Biochemist: The target is HxsD, a His-Xaa-Ser system protein from Enterobacterales, or possibly one domain of it: MNRLTLQKEQYSISVIRQSLYWMTSITEWTLTEKDTTYEVSFKDCNDDTLFQFNRLLNDYTLREQIDIKTRDIRSSIMSKVLASIDERLSQ

The starting design is a 67-residue minibinder: MSLSEQSDEVYDEIMEMLEEDLDEEELEELKEKIHEFFDILEEAYKEQFPLTEDAIEYLRRLKREFN

Predicted complex (target, then binder):
């Protein structure tokens, strides 16, 4: 049984858990948290399993970066809209 | 200028525009700047993150919220 070691510095637990969610339909897995790493084991660990997991890790990492980069713009626009609505209701 | 630097410049410009009350012309300029920001991000991410087609489509969906 192969084990993958993921650095906490590189991957958030959210990215790992979202990726593992989709792996459930392919193979059984375990996730163990260590001091500076996460360790993932797959029951049926082969090249296809590793490829799929790495693909999911990359995809969810990018989604997380997108959320970080765009969140403040979206929040600022929503605040501006809400302030405009509140001003109209107070007058 | 790198894509990361370009995106930071456009981001800063957007945030500055959002500090003011904007007329109709300025709102259209803001929308165009937001689309520019998303386009720069898409180009940068496609270059840095191969095999991330789902995340790129997610970015495109977010961009459509500013149409």
């Amino acid at each position: 049984m192969n084990r993958l070691t993921l650095q906490k510095e590189q991957y958030s637990i959210s990215v790992i858990r979202q990726s593992l969610y989709w792996m459930t339909s392919i193979t059984e897995w375990t996730l163990t948290e260590k001091d500076t790493t996460y360790e993932v084991s797959f029951k049926d660990c082969n090249d296809d399993t590793l490829f799929q997991f790495n693909r999911l890790l990359n995809d969810y990492t990018l989604r997380e970066q997108i959320d970080i980069k765009t969140r403040d713009i979206r929040s600022s626009i929503m605040s501006k809209v809400l302030a405009s609505i509140d001003e109209r209701l107070s007058q | 200028m790198s894509l990361s630097e370009q995106s930071d410049e456009v981001y800063d410009e957007i945030m500055e525009m959002l500090e003011e009350d904007l007329d109709e012309e300025e709102l259209e300029e803001l929308k165009e700047k937001i689309h520019e920001f998303f386009d720069i991000l898409e180009e940068a991410y496609k270059e840095q993150f191969p095999l991330t087609e789902d995340a790129i489509e997610y970015l495109r969906r977010l961009k459509r919220e500013f149409n």

Where do they meet?

Structural biologist: The binder's three helices lie against a helical stretch of the target, roughly R55 to K80, where nonpolar L62, I66, I73 and I77 sit among charged residues. Every structure and binding outcome here comes from prediction, not measurement.

Biochemist: Binder P50, in a loop, has no consistent target contact, while Y58 in helix 3 rests against target R63, I66 and D67 and hydrogen-bonds to D67. Would P50D with Y58E make binding worse or better?

Structural biologist: Far worse, in the prediction. The mutant cannot be placed reliably on the target. Glutamate probably sacrifices the ring's packing and repels target D67, though P50D may contribute. The starting design remains our baseline.

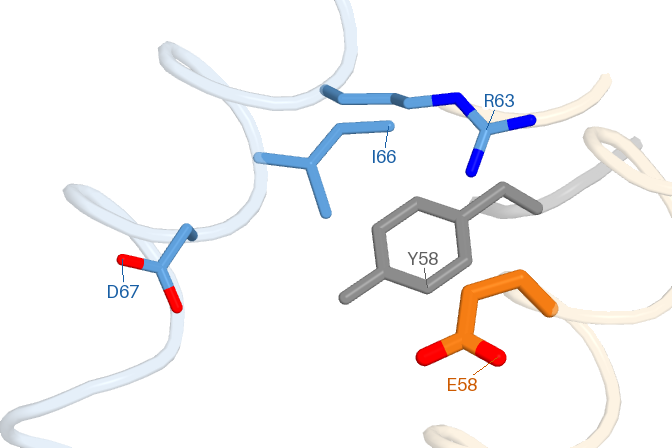
Y58E near target R63, I66 and D67, with the old side chain gray, the new one orange and target residues blue. Throughout, dashed lines are the polar contacts of just the one model drawn; the text goes by what most predictions agree on, which may be fewer bonds.

Biochemist: Binder D54, in helix 3, sits near the similarly charged target D59. Is the binder improved by D54E?

Structural biologist: It appears so: predicted binding improves, and this becomes the baseline. The two acids remain close, so the contacts offer no clear explanation. Perhaps the longer side chain has more freedom to position its charge.

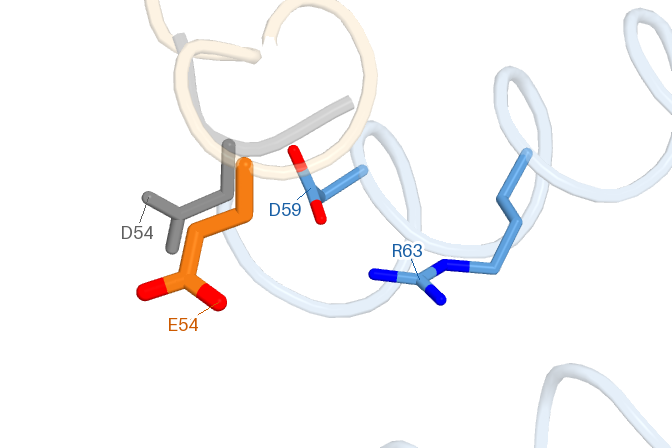
D54E beside target D59 and R63.

Biochemist: The binder's loop residue E20 makes a backbone hydrogen bond with target K80, and Y45 in helix 2 covers target L62 and I66. The binder's own L62, in helix 3, grazes target I66, T70 and R74. Does combining E20Y, Y45T and L62Q help or hurt?

Structural biologist: It hurts predicted binding badly. Y20 keeps the backbone bond. T45 touches target L62 and gains a backbone bond with N58, but loses I66. Q62 meets target I66 and hydrogen-bonds to R74, while contacts shift elsewhere. The new polar bonds may not repay the lost nonpolar bulk, but no single replacement can be blamed.

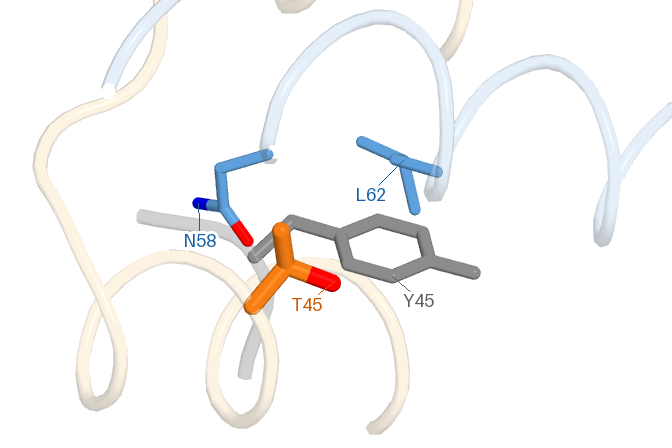
Y45T near target N58 and L62, with the old binder laid onto the new pose.

Biochemist: Binder F66, in helix 3, lies against target I73, R74 and I77. What would you anticipate from F66S?

Structural biologist: A steep decline in predicted binding, with no dependable bound arrangement. Small, polar serine presumably cannot cover the two isoleucines as the ring does.

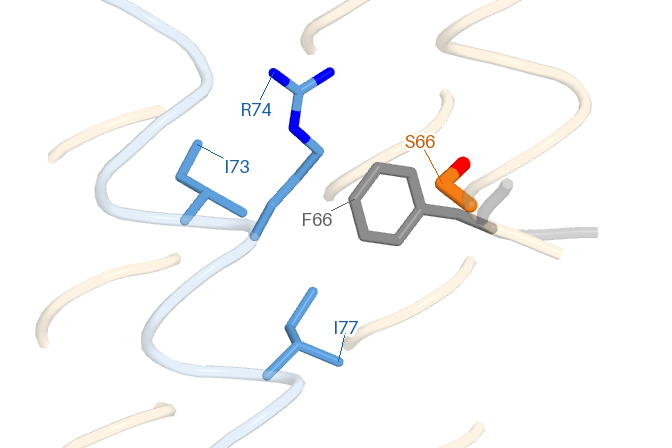
F66S near target I73, R74 and I77.

Biochemist: Binder L27 in helix 2 has no regular target partner, loop residue L51 touches target F51, and E54 is near target D59. I need something at least as good as the baseline. Does L27M with L51G and E54D clear that bar?

Structural biologist: Yes, it is predicted to surpass it, and it becomes the baseline. M27 still has no regular partner, G51 brushes target R55, and D54 stays near D59. Binder L18 gains target S76 and binder I34 gains I77, while binder M15 loses I73. Since position 54 simply reverts, the gain over the start lies with L27M, L51G or both. Glycine might let the loop settle more comfortably.

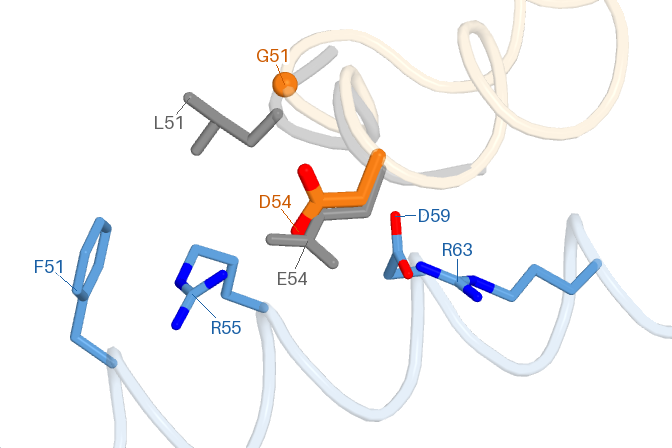
E54D and L51G with target F51, R55, D59 and R63.

Biochemist: Binder L18, in helix 1, contacts target S76, I77 and K80, with a backbone hydrogen bond to K80. Is binding gained or reduced with L18F?

Structural biologist: Neither; modelled binding is about the same, so leucine stays. The ring also reaches target I73, but the backbone bond disappears, as does binder I34's contact with target I77. These changes may cancel.

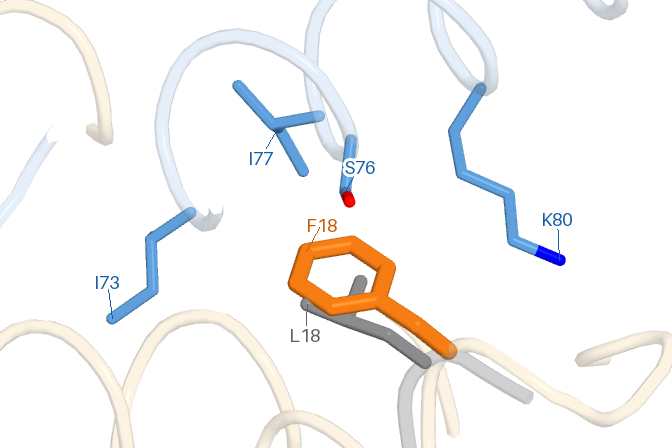
L18F with target I73, S76, I77 and K80.

Biochemist: Also in helix 1, binder S4 has no lasting target contact and Y11 leans on target I73. Would S4E with Y11H make binding worse or better?

Structural biologist: Better, by prediction, and both join the baseline. E4 just reaches target K69, and H11 retains I73. Binder M15 now meets target D72 and I73, though binder I34 loses I77. Attraction to the lysine could help, or the smaller ring could make room for M15; the two replacements are not separated.

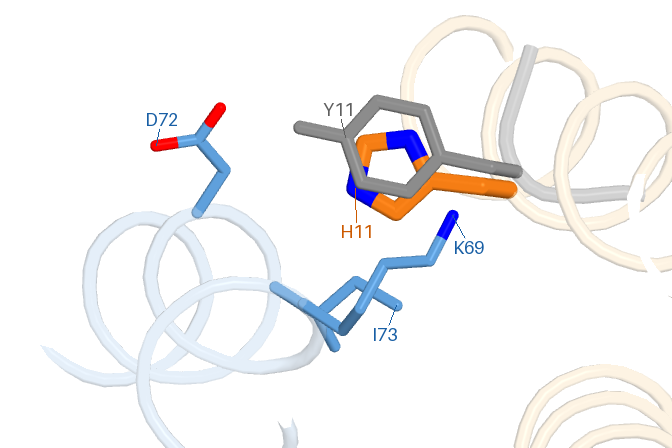
Y11H near target K69, D72 and I73.

Biochemist: Binder E20 still has its backbone bond with target K80. Is the binder improved by E20Y alone?

Structural biologist: It appears not; predicted binding hardly changes, and E20 stays. The bond persists, probably because it needs no particular side chain here. That points toward Y45T or L62Q as the trouble in the earlier combination.

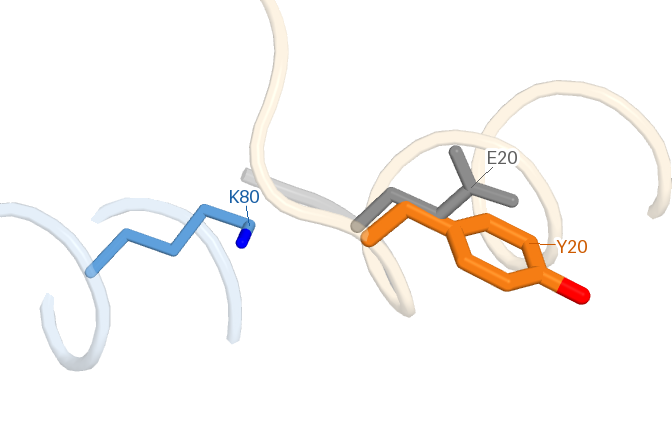
E20Y beside target K80.

Biochemist: Binder L30 in helix 2 makes no consistent target contact, and loop residue F49 rests on target L62. Does L30V with F49Y help or hurt?

Structural biologist: Neither, as computed, so the baseline stands. V30 grazes target I77, binder I34 regains that residue, and Y49 keeps target L62. Tyrosine seems to do the same job as phenylalanine.

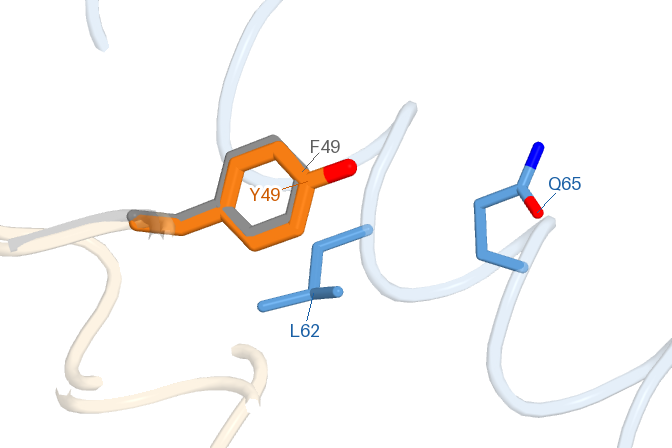
F49Y near target L62 and Q65.

Biochemist: Binder E4 lightly contacts target K69, and F38 in helix 2 sits against target T70. What would you anticipate from E4L with F38V?

Structural biologist: A large predicted decline. L4 still brushes target K69, but V38 has no stable contact. Binder I34 loses target I73, while binder F37 gains K69. Valine is probably too short to replace the ring, although losing the negative charge near the lysine may also matter.

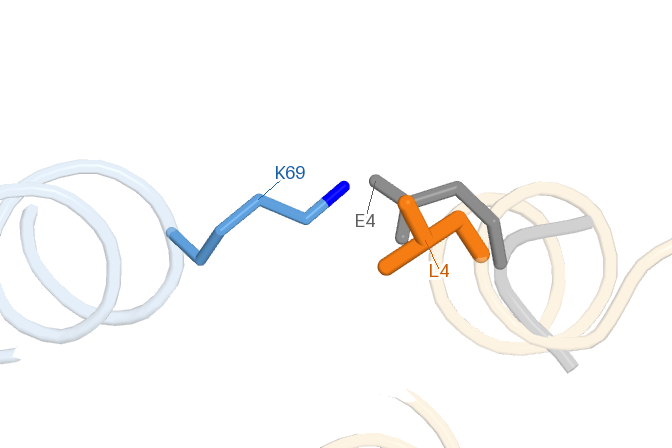
E4L beside target K69.

Biochemist: Binder E53, in helix 3, only skims target D59. Is the E53D mutant at least as good as the baseline?

Structural biologist: Yes, it is expected to match it, though it isn't carried forward. D53 skims the same residue. Shortening a peripheral side chain while keeping its charge apparently matters little.

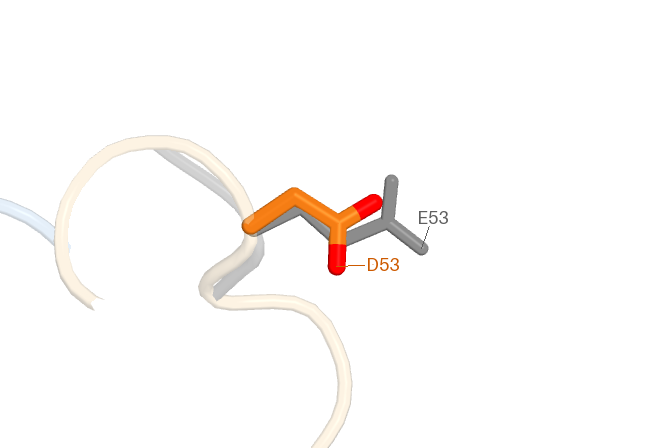
E53D, with no target residue close enough to be drawn.

Biochemist: Binder E20 has its backbone bond to target K80, L41 in helix 2 touches target K69, and L59 in helix 3 touches target I66. Is binding gained or reduced with E20D, L41Y and L59W?

Structural biologist: Greatly reduced, according to the prediction, and no convincing complex emerges. Bulky rings may crowd spaces that suit leucine, but the individual effects are unresolved.

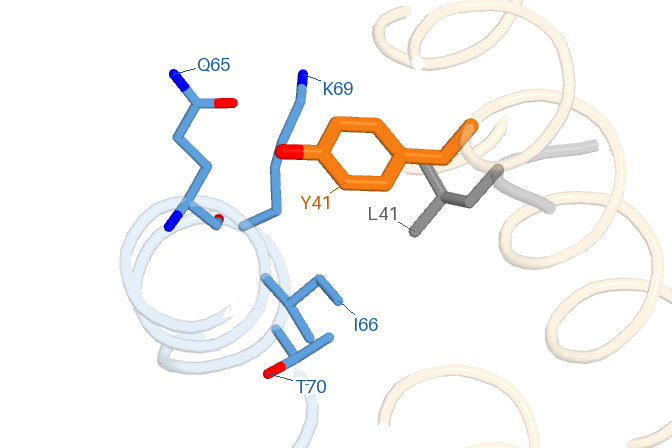
L41Y among target Q65, I66, K69 and T70.

Biochemist: Binder A44, in helix 2, lacks a regular target contact, while E20 and F49 meet target K80 and L62 respectively. Would E20Q, A44L and F49Y together make binding worse or better?

Structural biologist: Neither better nor worse in the prediction, so none is kept. Q20 preserves the backbone bond, L44 finds no steady partner, and Y49 keeps target L62 while hydrogen-bonding to Q65. That extra bond may merely replace one with water.

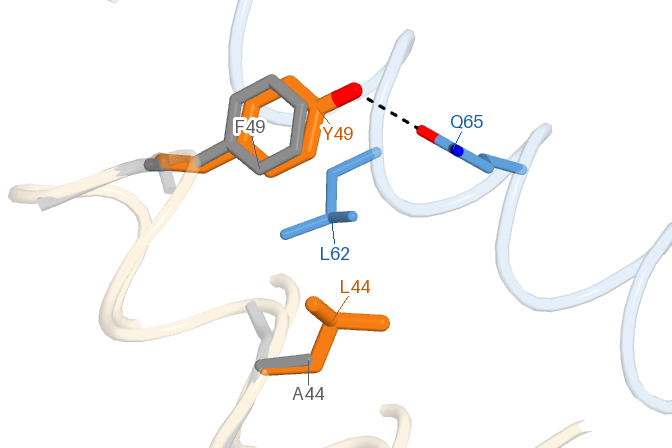
F49Y and A44L with target L62 and Q65.

Biochemist: Back to binder L59, against target I66. Is the binder improved by L59R?

Structural biologist: It appears not; predicted binding worsens sharply, and the mutant's placement is uncertain. Arginine probably forces a long, charged side chain into a snug nonpolar space. A limit on size would also fit the tryptophan-containing mutant.

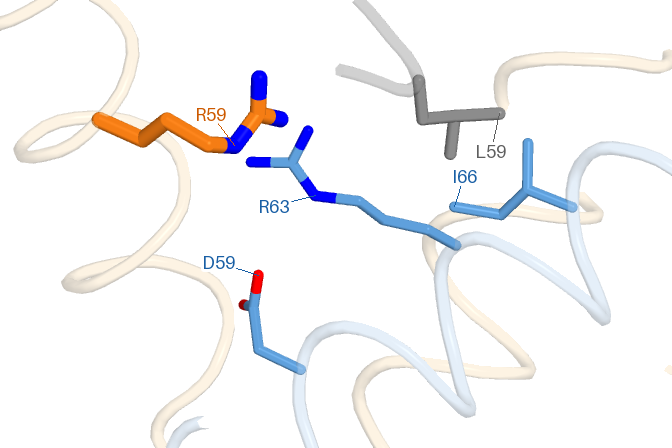
L59R near target D59, R63 and I66, with the mutant laid onto the earlier design's pose.

Biochemist: Binder L41 contacts target K69, while E53 and D54 lie near target D59. Does combining L41A, E53D and D54P help or hurt?

Structural biologist: It hurts modelled binding greatly. A41 and D53 have no lasting contacts, and binder I34 loses target I73. P54 does meet target D59 and gains a backbone bond with R63, and binder S7 and F37 add contacts around target K69. Since E53D alone is neutral, the lost leucine packing or proline's backbone constraint is the likelier cause.

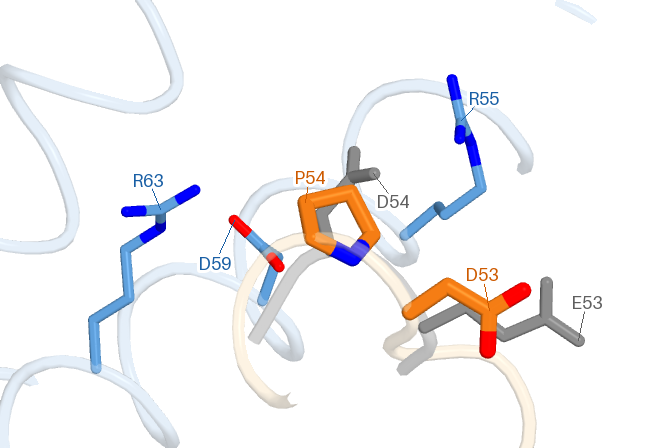
D54P and E53D with target R55, D59 and R63.

Biochemist: Binder Y45 covers target L62 and I66, and binder Y58 engages R63, I66 and D67. What would you anticipate from Y45L with Y58K?

Structural biologist: A severe decline in computed binding. Neither new side chain holds a target contact. Binder D54 and A55 lose their interactions with target D59, and binder I34 loses I73. Removing both rings probably uncovers the patch around target I66, though their shares are unknown.

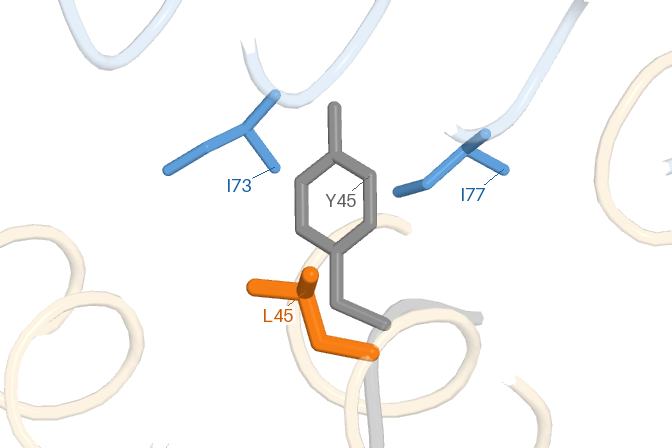
Y45L with target I73 and I77, with the old binder laid onto the new pose.

Biochemist: Take binder E20 again, with its backbone bond to target K80. Does E20Q alone at least equal the baseline?

Structural biologist: Yes, it matches it in the prediction, and the baseline stays. The bond survives, and binder F37 gains target K69. As with tyrosine, the negative charge here seems dispensable.

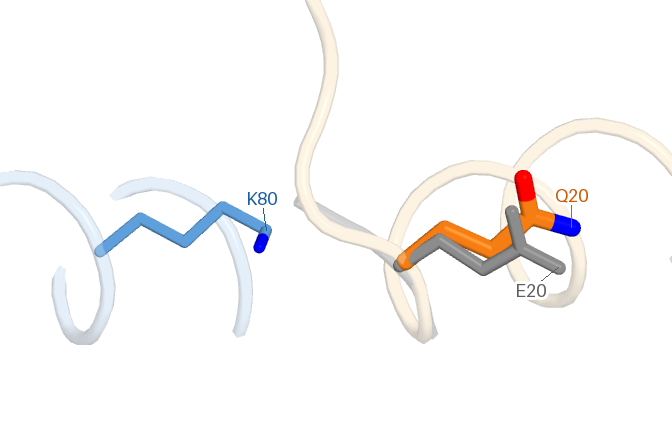
E20Q beside target K80.

Biochemist: Which design comes out best overall?

Structural biologist: The one carrying S4E, Y11H, L27M and L51G, which has a confidently modelled interface and is predicted to bind far better than the start: MSLEEQSDEVHDEIMEMLEEDLDEEEMEELKEKIHEFFDILEEAYKEQFPGTEDAIEYLRRLKREFN

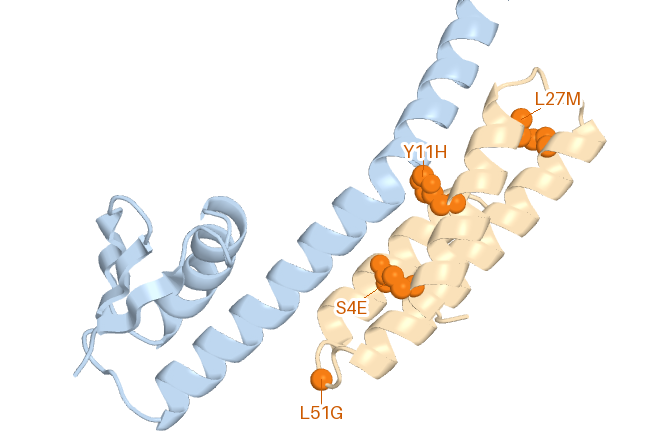
The final complex, with the target pale blue, the binder pale orange and side chains that differ from the start as orange spheres.

Biochemist: So what does this target want from a binder?

Structural biologist: The predictions favor well-fitted nonpolar cover along its L62, I66, I73 and I77. Single replacements make the clearest case for keeping the binder's aromatic F66 over target I73 and I77, and its medium-sized L59 against I66. Combined replacements suggest keeping the binder's rings at F38, Y45 and Y58, including Y58's hydrogen bond to target D67, and leucine at 41.

Around that core, they favor binder E4 with H11, and M27 with G51, each supported only as a pair. Binder position 20 accepts glutamate, glutamine or tyrosine, 18 accepts leucine or phenylalanine, 49 takes phenylalanine or tyrosine, and 53 takes either acid. Glutamate at 54 is favored in the starting design but untested in the final one. The predictions argue against shrinking the central rings, putting charge or extra bulk against target I66, and giving up nonpolar packing for an added hydrogen bond.